# Designing a nanobody against a bacterial NifU family protein

The starting design is a nanobody (VHH) that has no well-defined position on its target, a bacterial NifU family protein. Nothing here has been tested at the bench: all structures and effects on binding are computed predictions.

Target sequence: MGIFDPIRKQQEQASSSDASPQEQSTGSPVDTAIFAKVEPLIAQIRPYIQADGGDIELVRVENRVVYVRLQGACVGCPSSIYTLKMGVEARIVEMVPEVVSVEMI

Starting design: QVQLVETGGGLVQPGGSLRLSCTASGFISSFGIMNWVRQAPGKGLEWLSGIDGLGTELYYADSVKGRFTISRDNAKNTLYLQMNSLQPDDTAVYFCAKTFKFLDEEELRRGNFDYWGQGTQVTVSS

Here is the predicted structure of the unmutated complex.
């Protein structure tokens, strides 16, 4: 049958140092709840982006749109940034269905 | 658009070995899982093996555990599948595939991968 997914077993090796989560003080209670659910997902994604030579930061949630900042990747290569946005968005929407979209700032 | 290209297939006798390669045509993020799947004649997809983008977690289906080894070469951005002790029922088209999200068993069986290669034929016959 298919794989039983061991990657979901708490990601023992994904614990990179995490200095401070972003606080979002604007928006609705829904946006606040989304921020809290997405924050650990961004933390799980971050080591993979760092392996590509970049970084990712959760900035805010507004009107159910998640805003992230990508840094250090090929910023001048739109197809690379677009591909990462699609992957990050797919993961976030899968785990937090109330998210409308993920935007890079 | 990113394309995955498999190479290394061919005809091999039972008990033989092959190494398959998978190379991306452009940038592909380390986020997600790179996978090997196969489709035998007249059958559905069978997931074989996966490796995360950091190379720290390796996964194998029971049917190939001990015979197949997944690996990657970060410098070449290339995924490999070393296949040993091949038997006629390993005859199939072998694909590499990428997903950005984690799939359950049903999704894997349906082939819900984000990128697919064209496949490479492996034929095991005396």
């Amino acid at each position: 049958m298919g794989i039983f997914d061991p990657i979901r077993k708490q990601q023992e090796q994904a614990s990179s140092s995490d200095a401070s989560p972003q606080e979002q003080s604007t928006g609705s209670p829904v946006d606040t709840a989304i921020f809290a659910k997405v924050e650990p997902l961004i933390a799980q994604i971050r080591p993979y982006i760092q392996a590509d030579g970049g970084d990712i930061e959760l900035v805010r949630v507004e009107n159910r749109v998640v805003y992230v900042r990508l840094q250090g990747a090929c910023v001048g290569c739109p197809s690379s940034i677009y591909t990462l946005k699609m992957g990050v968005e797919a993961r976030i929407v899968e785990m937090v269905p109330e998210v409308v979209s993920v935007e890079m700032i | 658009q990113v394309q995955l290209v498999e190479t290394g297939g061919g005809l091999v006798q039972p008990g033989g070995s092959l190494r398959l390669s998978c190379t991306a045509s452009g940038f592909i993020s380390s986020f997600g899982i790179m996978n090997w799947v196969r489709q035998a004649p007249g059958k559905g997809l069978e997931w074989l093996s996966g490796i995360d983008g950091l190379g720290t977690e390796l996964y194998y289906a029971d049917s190939v555990k001990g015979r197949f080894t997944i690996s990657r070469d970060n410098a070449k951005n290339t995924l490999y599948l070393q296949m040993n002790s091949l038997q006629p029922d390993d005859t199939a088209v072998y694909f590499c595939a990428k997903t950005f999200k984690f799939l359950d068993e049903e999704e894997l069986r349906r082939g819900n991968f984000d990128y697919w290669g064209q496949g490479t034929q492996v034929t095991v016959s005396s």

Numbering runs sequentially along each chain and follows no antibody scheme. Every change is made in the binder, and each candidate is compared with its parent, the best design so far.

1. Changing K to R at position 101, in CDR3, reduces predicted binding. The positive charge is conserved, and neither design is placed reliably enough for contacts to explain the difference. K101 stays.

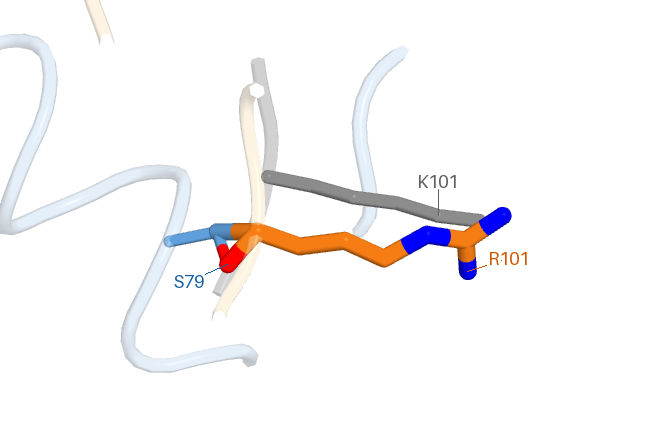
K to R at binder position 101, overlaid on the new pose, with the old side chain gray, the new one orange and target S79 blue. These views use one predicted model apiece and draw its polar contacts as dashes; a bond that most other predictions lack is treated as absent in the text.

2. With I to A at position 33, in CDR1, the candidate ranks worse. The side chain shrinks to a methyl group, but the binder still has no settled position, so the cause is unclear. I33 stays.

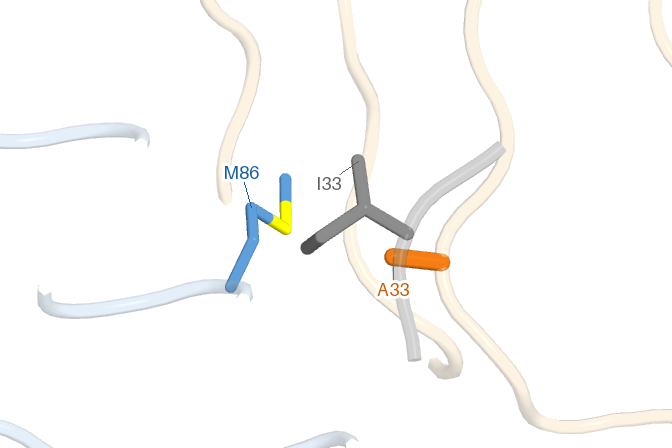
I to A at position 33, overlaid on the new pose, with target M86.

3. Changing F to L at position 31, in CDR1, improves predicted binding. The binder now takes a defined pose, with L31 against the target's helical residues I45, Y48, G87, V88 and R91. Leucine probably fits this largely nonpolar patch better than a bulky, rigid ring does. This candidate becomes the parent.

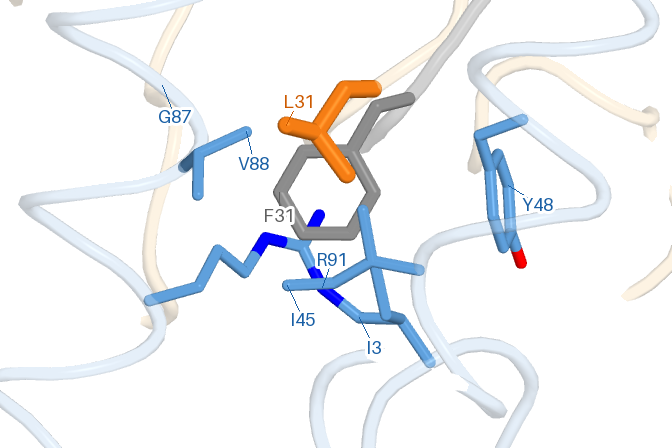
F to L at position 31, with target I45, Y48, G87, V88 and R91.

4. The combination of S to R at position 29, L to F at 31, G to D at 32 and E to G at 57 scores far below the parent and is dropped. In the parent, S29 hydrogen-bonds to target D52, L31 occupies the nonpolar patch, G32 grazes target R91 and E57 has no regular partner. The candidate loses the defined pose. The return of phenylalanine is a likely contributor, though its effect is not isolated.

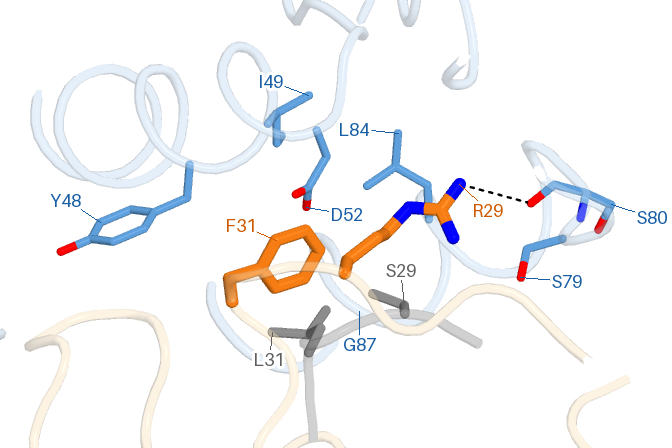
L to F at 31 and S to R at 29, with target Y48, I49, D52 and L84.

5. For S to T at position 30, L to V at 54, E to D at 57 and Y to F at 115, computed binding goes down, and the parent stays. Its S30 hydrogen-bonds to target D52, L54 in CDR2 rests on target Y48, and Y115 brushes target T83 and M86. The candidate's placement is uncertain. Threonine and valine branch close to the backbone, so even these conservative changes may disturb the fit.

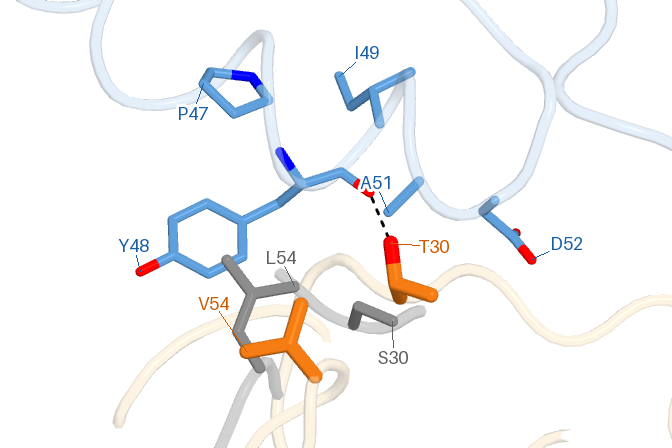
S to T at 30 and L to V at 54, with target P47, Y48, A51 and D52.

6. Changing F to N at position 27, S to R at 29, L to F at 31 and G to W at 32 is strongly disfavored by the calculation. The parent's F27 lies against target D52, C74, S80 and T83. Replacing that ring along with S29 and L31 alters much of the CDR1 contact surface, and no reliable pose remains. The parent is kept.

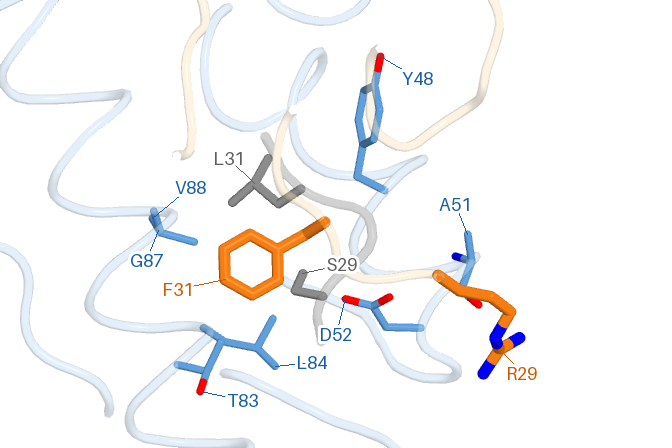
L to F at 31 and S to R at 29, overlaid on the parent's pose, with target Y48, D52, L84 and V88.

7. With S to R at position 30, computed binding goes up. The serine's side-chain hydrogen bond to target D52 disappears, but the backbone bond persists, and arginine lies along target Y48, A51 and D52. Its larger surface, and perhaps its positive charge near the aspartate, may explain the gain. The pose shifts, costing binder F100 a backbone hydrogen bond to target R91. R30 is carried forward.

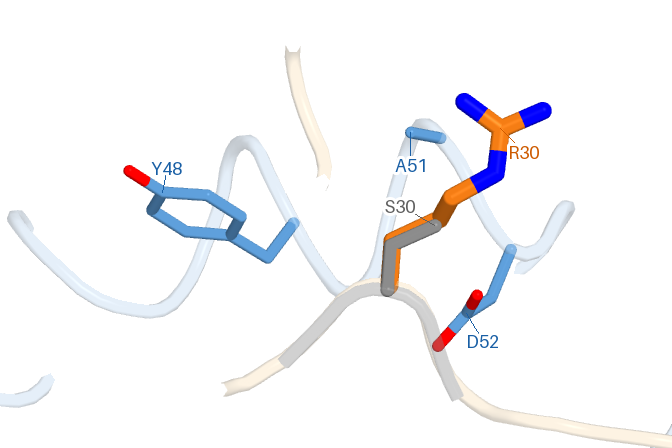
S to R at position 30, with target Y48, A51 and D52.

8. A candidate with L to I at position 31, G to F at 32 and L to I at 54 ranks far worse and is discarded. Both parent leucines touch target Y48, while G32 sits just within reach of target R91. The candidate cannot be placed with confidence. Altered branching beside the tyrosine, or a ring where there was no side chain, could be responsible.

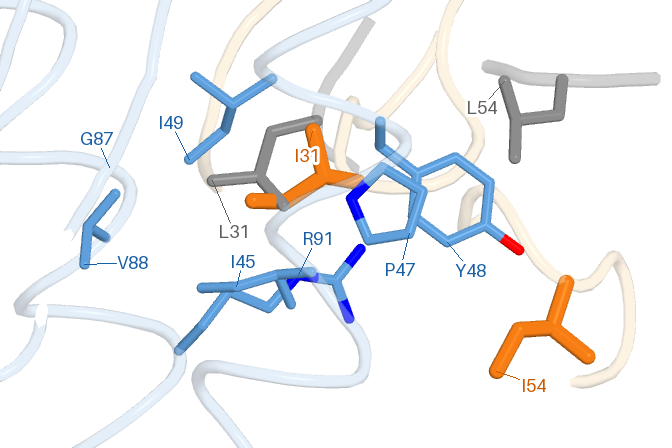
L to I at 31 and 54, with target I45, P47, Y48, V88 and R91.

9. Changing K to R at position 101, now in a different parent, leaves predicted binding essentially unchanged. Arginine keeps lysine's contact with target E94 and adds target A90, while a shift in pose brings binder Y59 against target P6. Either positive side chain seems to suit the glutamate here, and the extra contacts bring no clear gain. K101 stays.

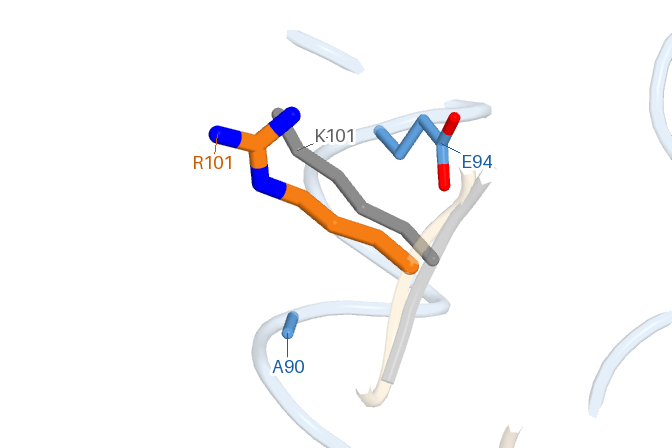
K to R at position 101, overlaid on the new pose, with target A90 and E94.

10. Together, R to M at position 30, G to V at 53, F to I at 100 and K to N at 101 greatly reduce predicted binding. The parent has R30 beside target D52, K101 beside target E94, G53 skimming target Y48, and F100 against target T83, M86 and G87. Lost charges, a lost ring or crowding at 53 could each explain why the pose becomes uncertain. None of the changes is kept.

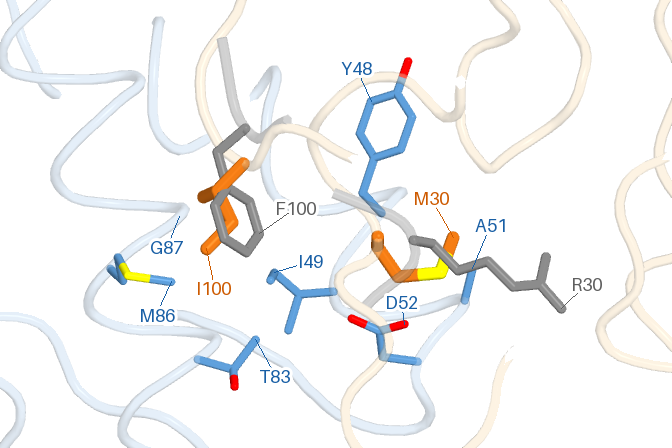
F to I at 100 and R to M at 30, overlaid on the parent's pose, with target Y48, D52, T83 and M86.

11. With F to L at position 102, in CDR3, the candidate scores about level with the parent. Phenylalanine only grazes target E94 and leucine makes no lasting contact, so little appears to be at stake in this pose. F102 stays.

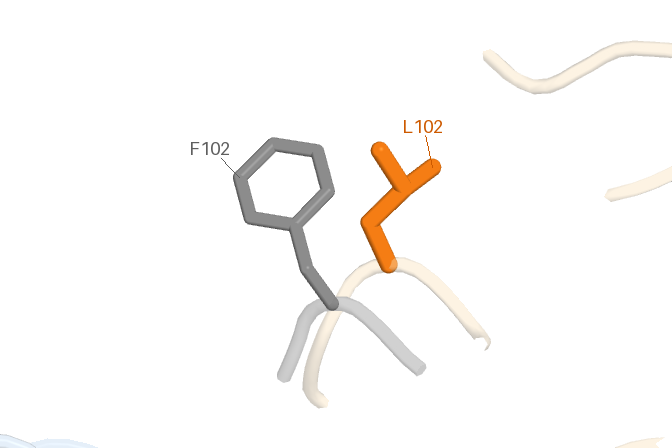
F to L at position 102, with no target residue near enough to draw.

12. Changing F to T at position 27, G to Y at 53 and F to Q at 100 sends computed binding sharply down. Both parent rings meet target T83, with F27 also reaching target L84 and F100 target M86. Polar replacements probably cover this surface poorly, and tyrosine at 53 may crowd target Y48. The candidate has no dependable pose and is dropped.

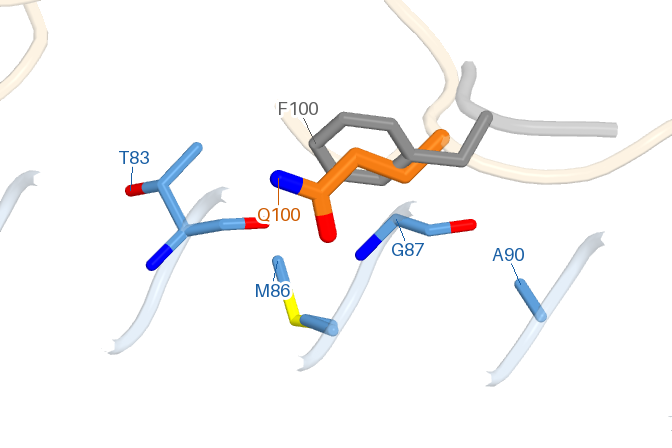
F to Q at position 100, overlaid on the parent's pose, with target T83, M86, G87 and A90.

13. The combination of R to H at position 30, L to G at 103 and R to K at 109 is favored by the calculation. H30 keeps the contacts with target Y48 and A51 and the backbone bond to target D52, and adds a side-chain hydrogen bond to that aspartate. Positions 103 and 109 make no consistent target contact before or after, though glycine may let CDR3 rearrange. Binder F102 gains contact with target R91, while Y115 loses a hydrogen bond to target T83. The credit cannot be divided, and all three changes pass to the new parent.

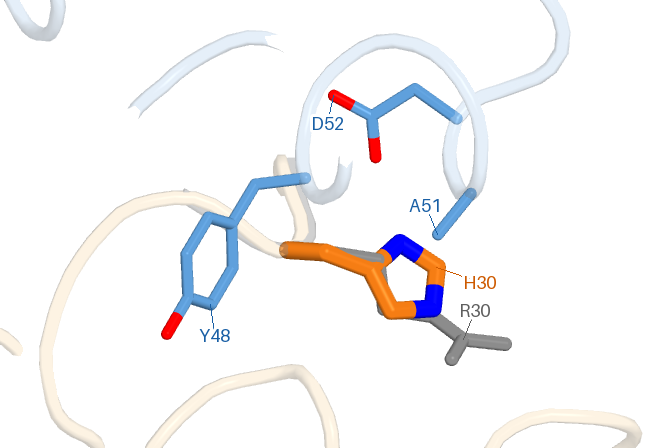
R to H at position 30, with target Y48, A51 and D52.

14. With S to G at position 29, L to Y at 31, G to S at 53 and F to N at 100, the candidate ranks far worse and is set aside. It gives up the hydroxyl that bonds to target D52 and the ring against target T83, and its pose is unresolved. Tyrosine at 31 may also fit the nonpolar patch poorly, as phenylalanine seems to.

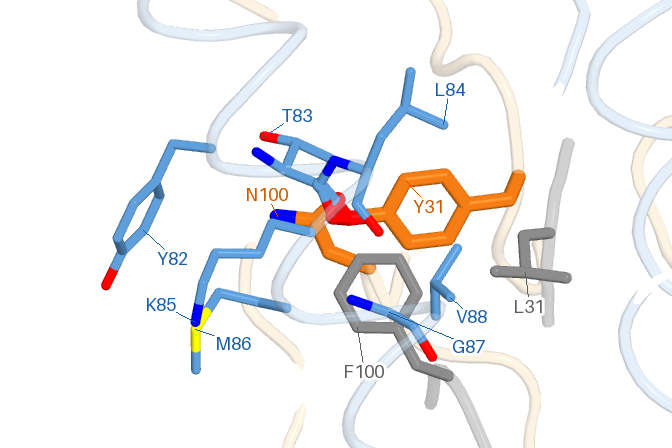
L to Y at 31 and F to N at 100, with target residues Y82 through V88.

15. Changing L to S at position 31 greatly reduces predicted binding. Leucine nestles among target I45, Y48, G87 and V88, whereas with serine the binder finds no clear position. A small polar group presumably cannot cover this patch, and this isolated change marks L31 as an anchor. It stays.

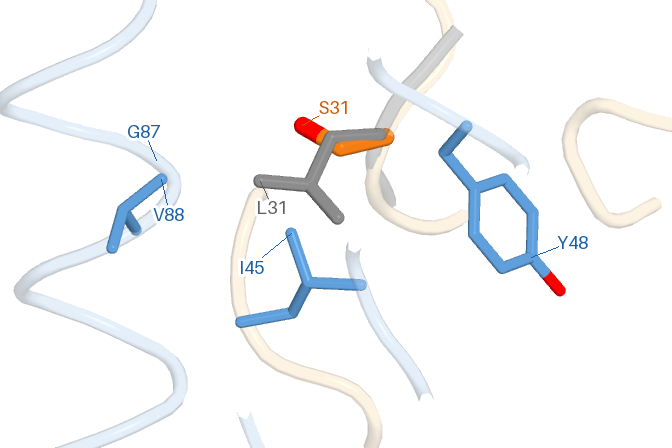
L to S at position 31, overlaid on the parent's pose, with target I45, Y48, G87 and V88.

16. A candidate with F to M at position 27, S to L at 29, F to N at 102 and Y to W at 115 scores far below the parent, which is kept. In that parent, F27 meets target D52, S80, T83 and L84, and F102 lies against target Y48 and R91 with a backbone bond to target E94. Losing these rings and the S29 hydrogen bond plausibly explains the candidate's uncertain placement. Y115 has only a glancing contact with target T83 to lose.

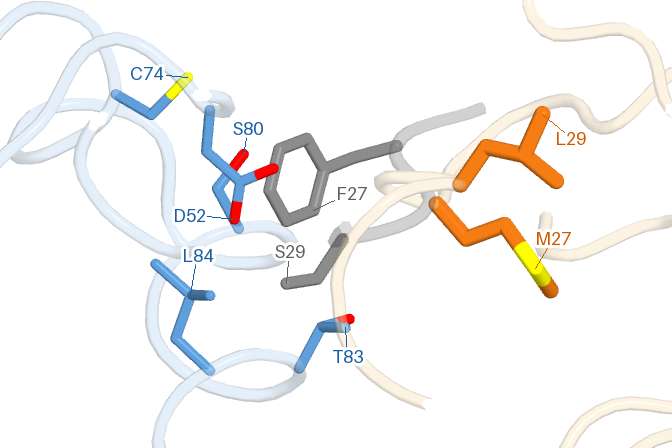
F to M at 27 and S to L at 29, overlaid on the parent's pose, with target D52, C74, S80, T83 and L84.

17. Changing H to R at position 30, I to Y at 33, K to R at 101 and F to L at 102 improves predicted binding, and all four changes are kept. L102 lies against target Q44, I45 and Y48, giving up the R91 and E94 contacts. R30 retains target A51 and the backbone bond to target D52, R101 only brushes target A90 and E94, and position 33 still has no stable partner. Binder S29 and L31 gain target L84, and L54 gains target P47, while F27 loses target T83 and L84, and L31 loses target V88. Because the changes at 101 and 102 are neutral alone in candidates 9 and 11, the gain may depend on context or on the other changes.

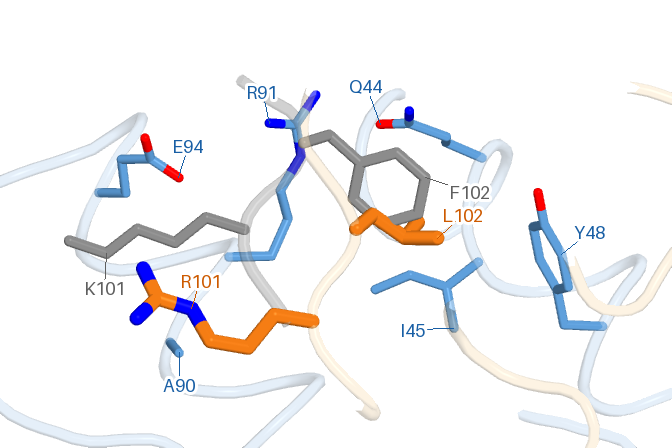
F to L at 102 and K to R at 101, with target Q44, I45, Y48, A90, R91 and E94.

Candidate 17 is the best overall. It ranks far above the starting design, with moderate confidence in its predicted interface.

Final design: QVQLVETGGGLVQPGGSLRLSCTASGFISRLGYMNWVRQAPGKGLEWLSGIDGLGTELYYADSVKGRFTISRDNAKNTLYLQMNSLQPDDTAVYFCAKTFRLGDEEELKRGNFDYWGQGTQVTVSS

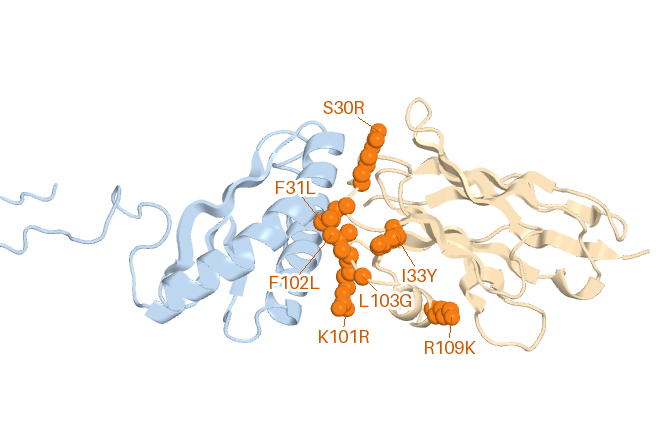
The final complex, with the target pale blue, the binder pale orange and side chains that differ from the start as orange spheres.

For this target, the predictions favor a binder anchored through CDR1. The clearest preference is for leucine at 31, a medium-sized aliphatic side chain against target I45, Y48 and L84. At 30 they favor arginine over serine, with histidine also accommodated and the backbone bonded to target D52. Less direct evidence, from contacts and combined changes, supports a small hydrogen-bonding residue at 29 and aromatic rings at 27 and 100, near target S80 and T83. Target Y48 is surrounded by nonpolar side chains at 31, 54 and 102, and hydrogen-bonds to the binder's own D52.

The predictions disfavor phenylalanine or serine at 31. They also disfavor combinations that enlarge the glycines at 32 or 53, replace S29, or remove the rings at 27 or 100, although none of those changes is examined alone.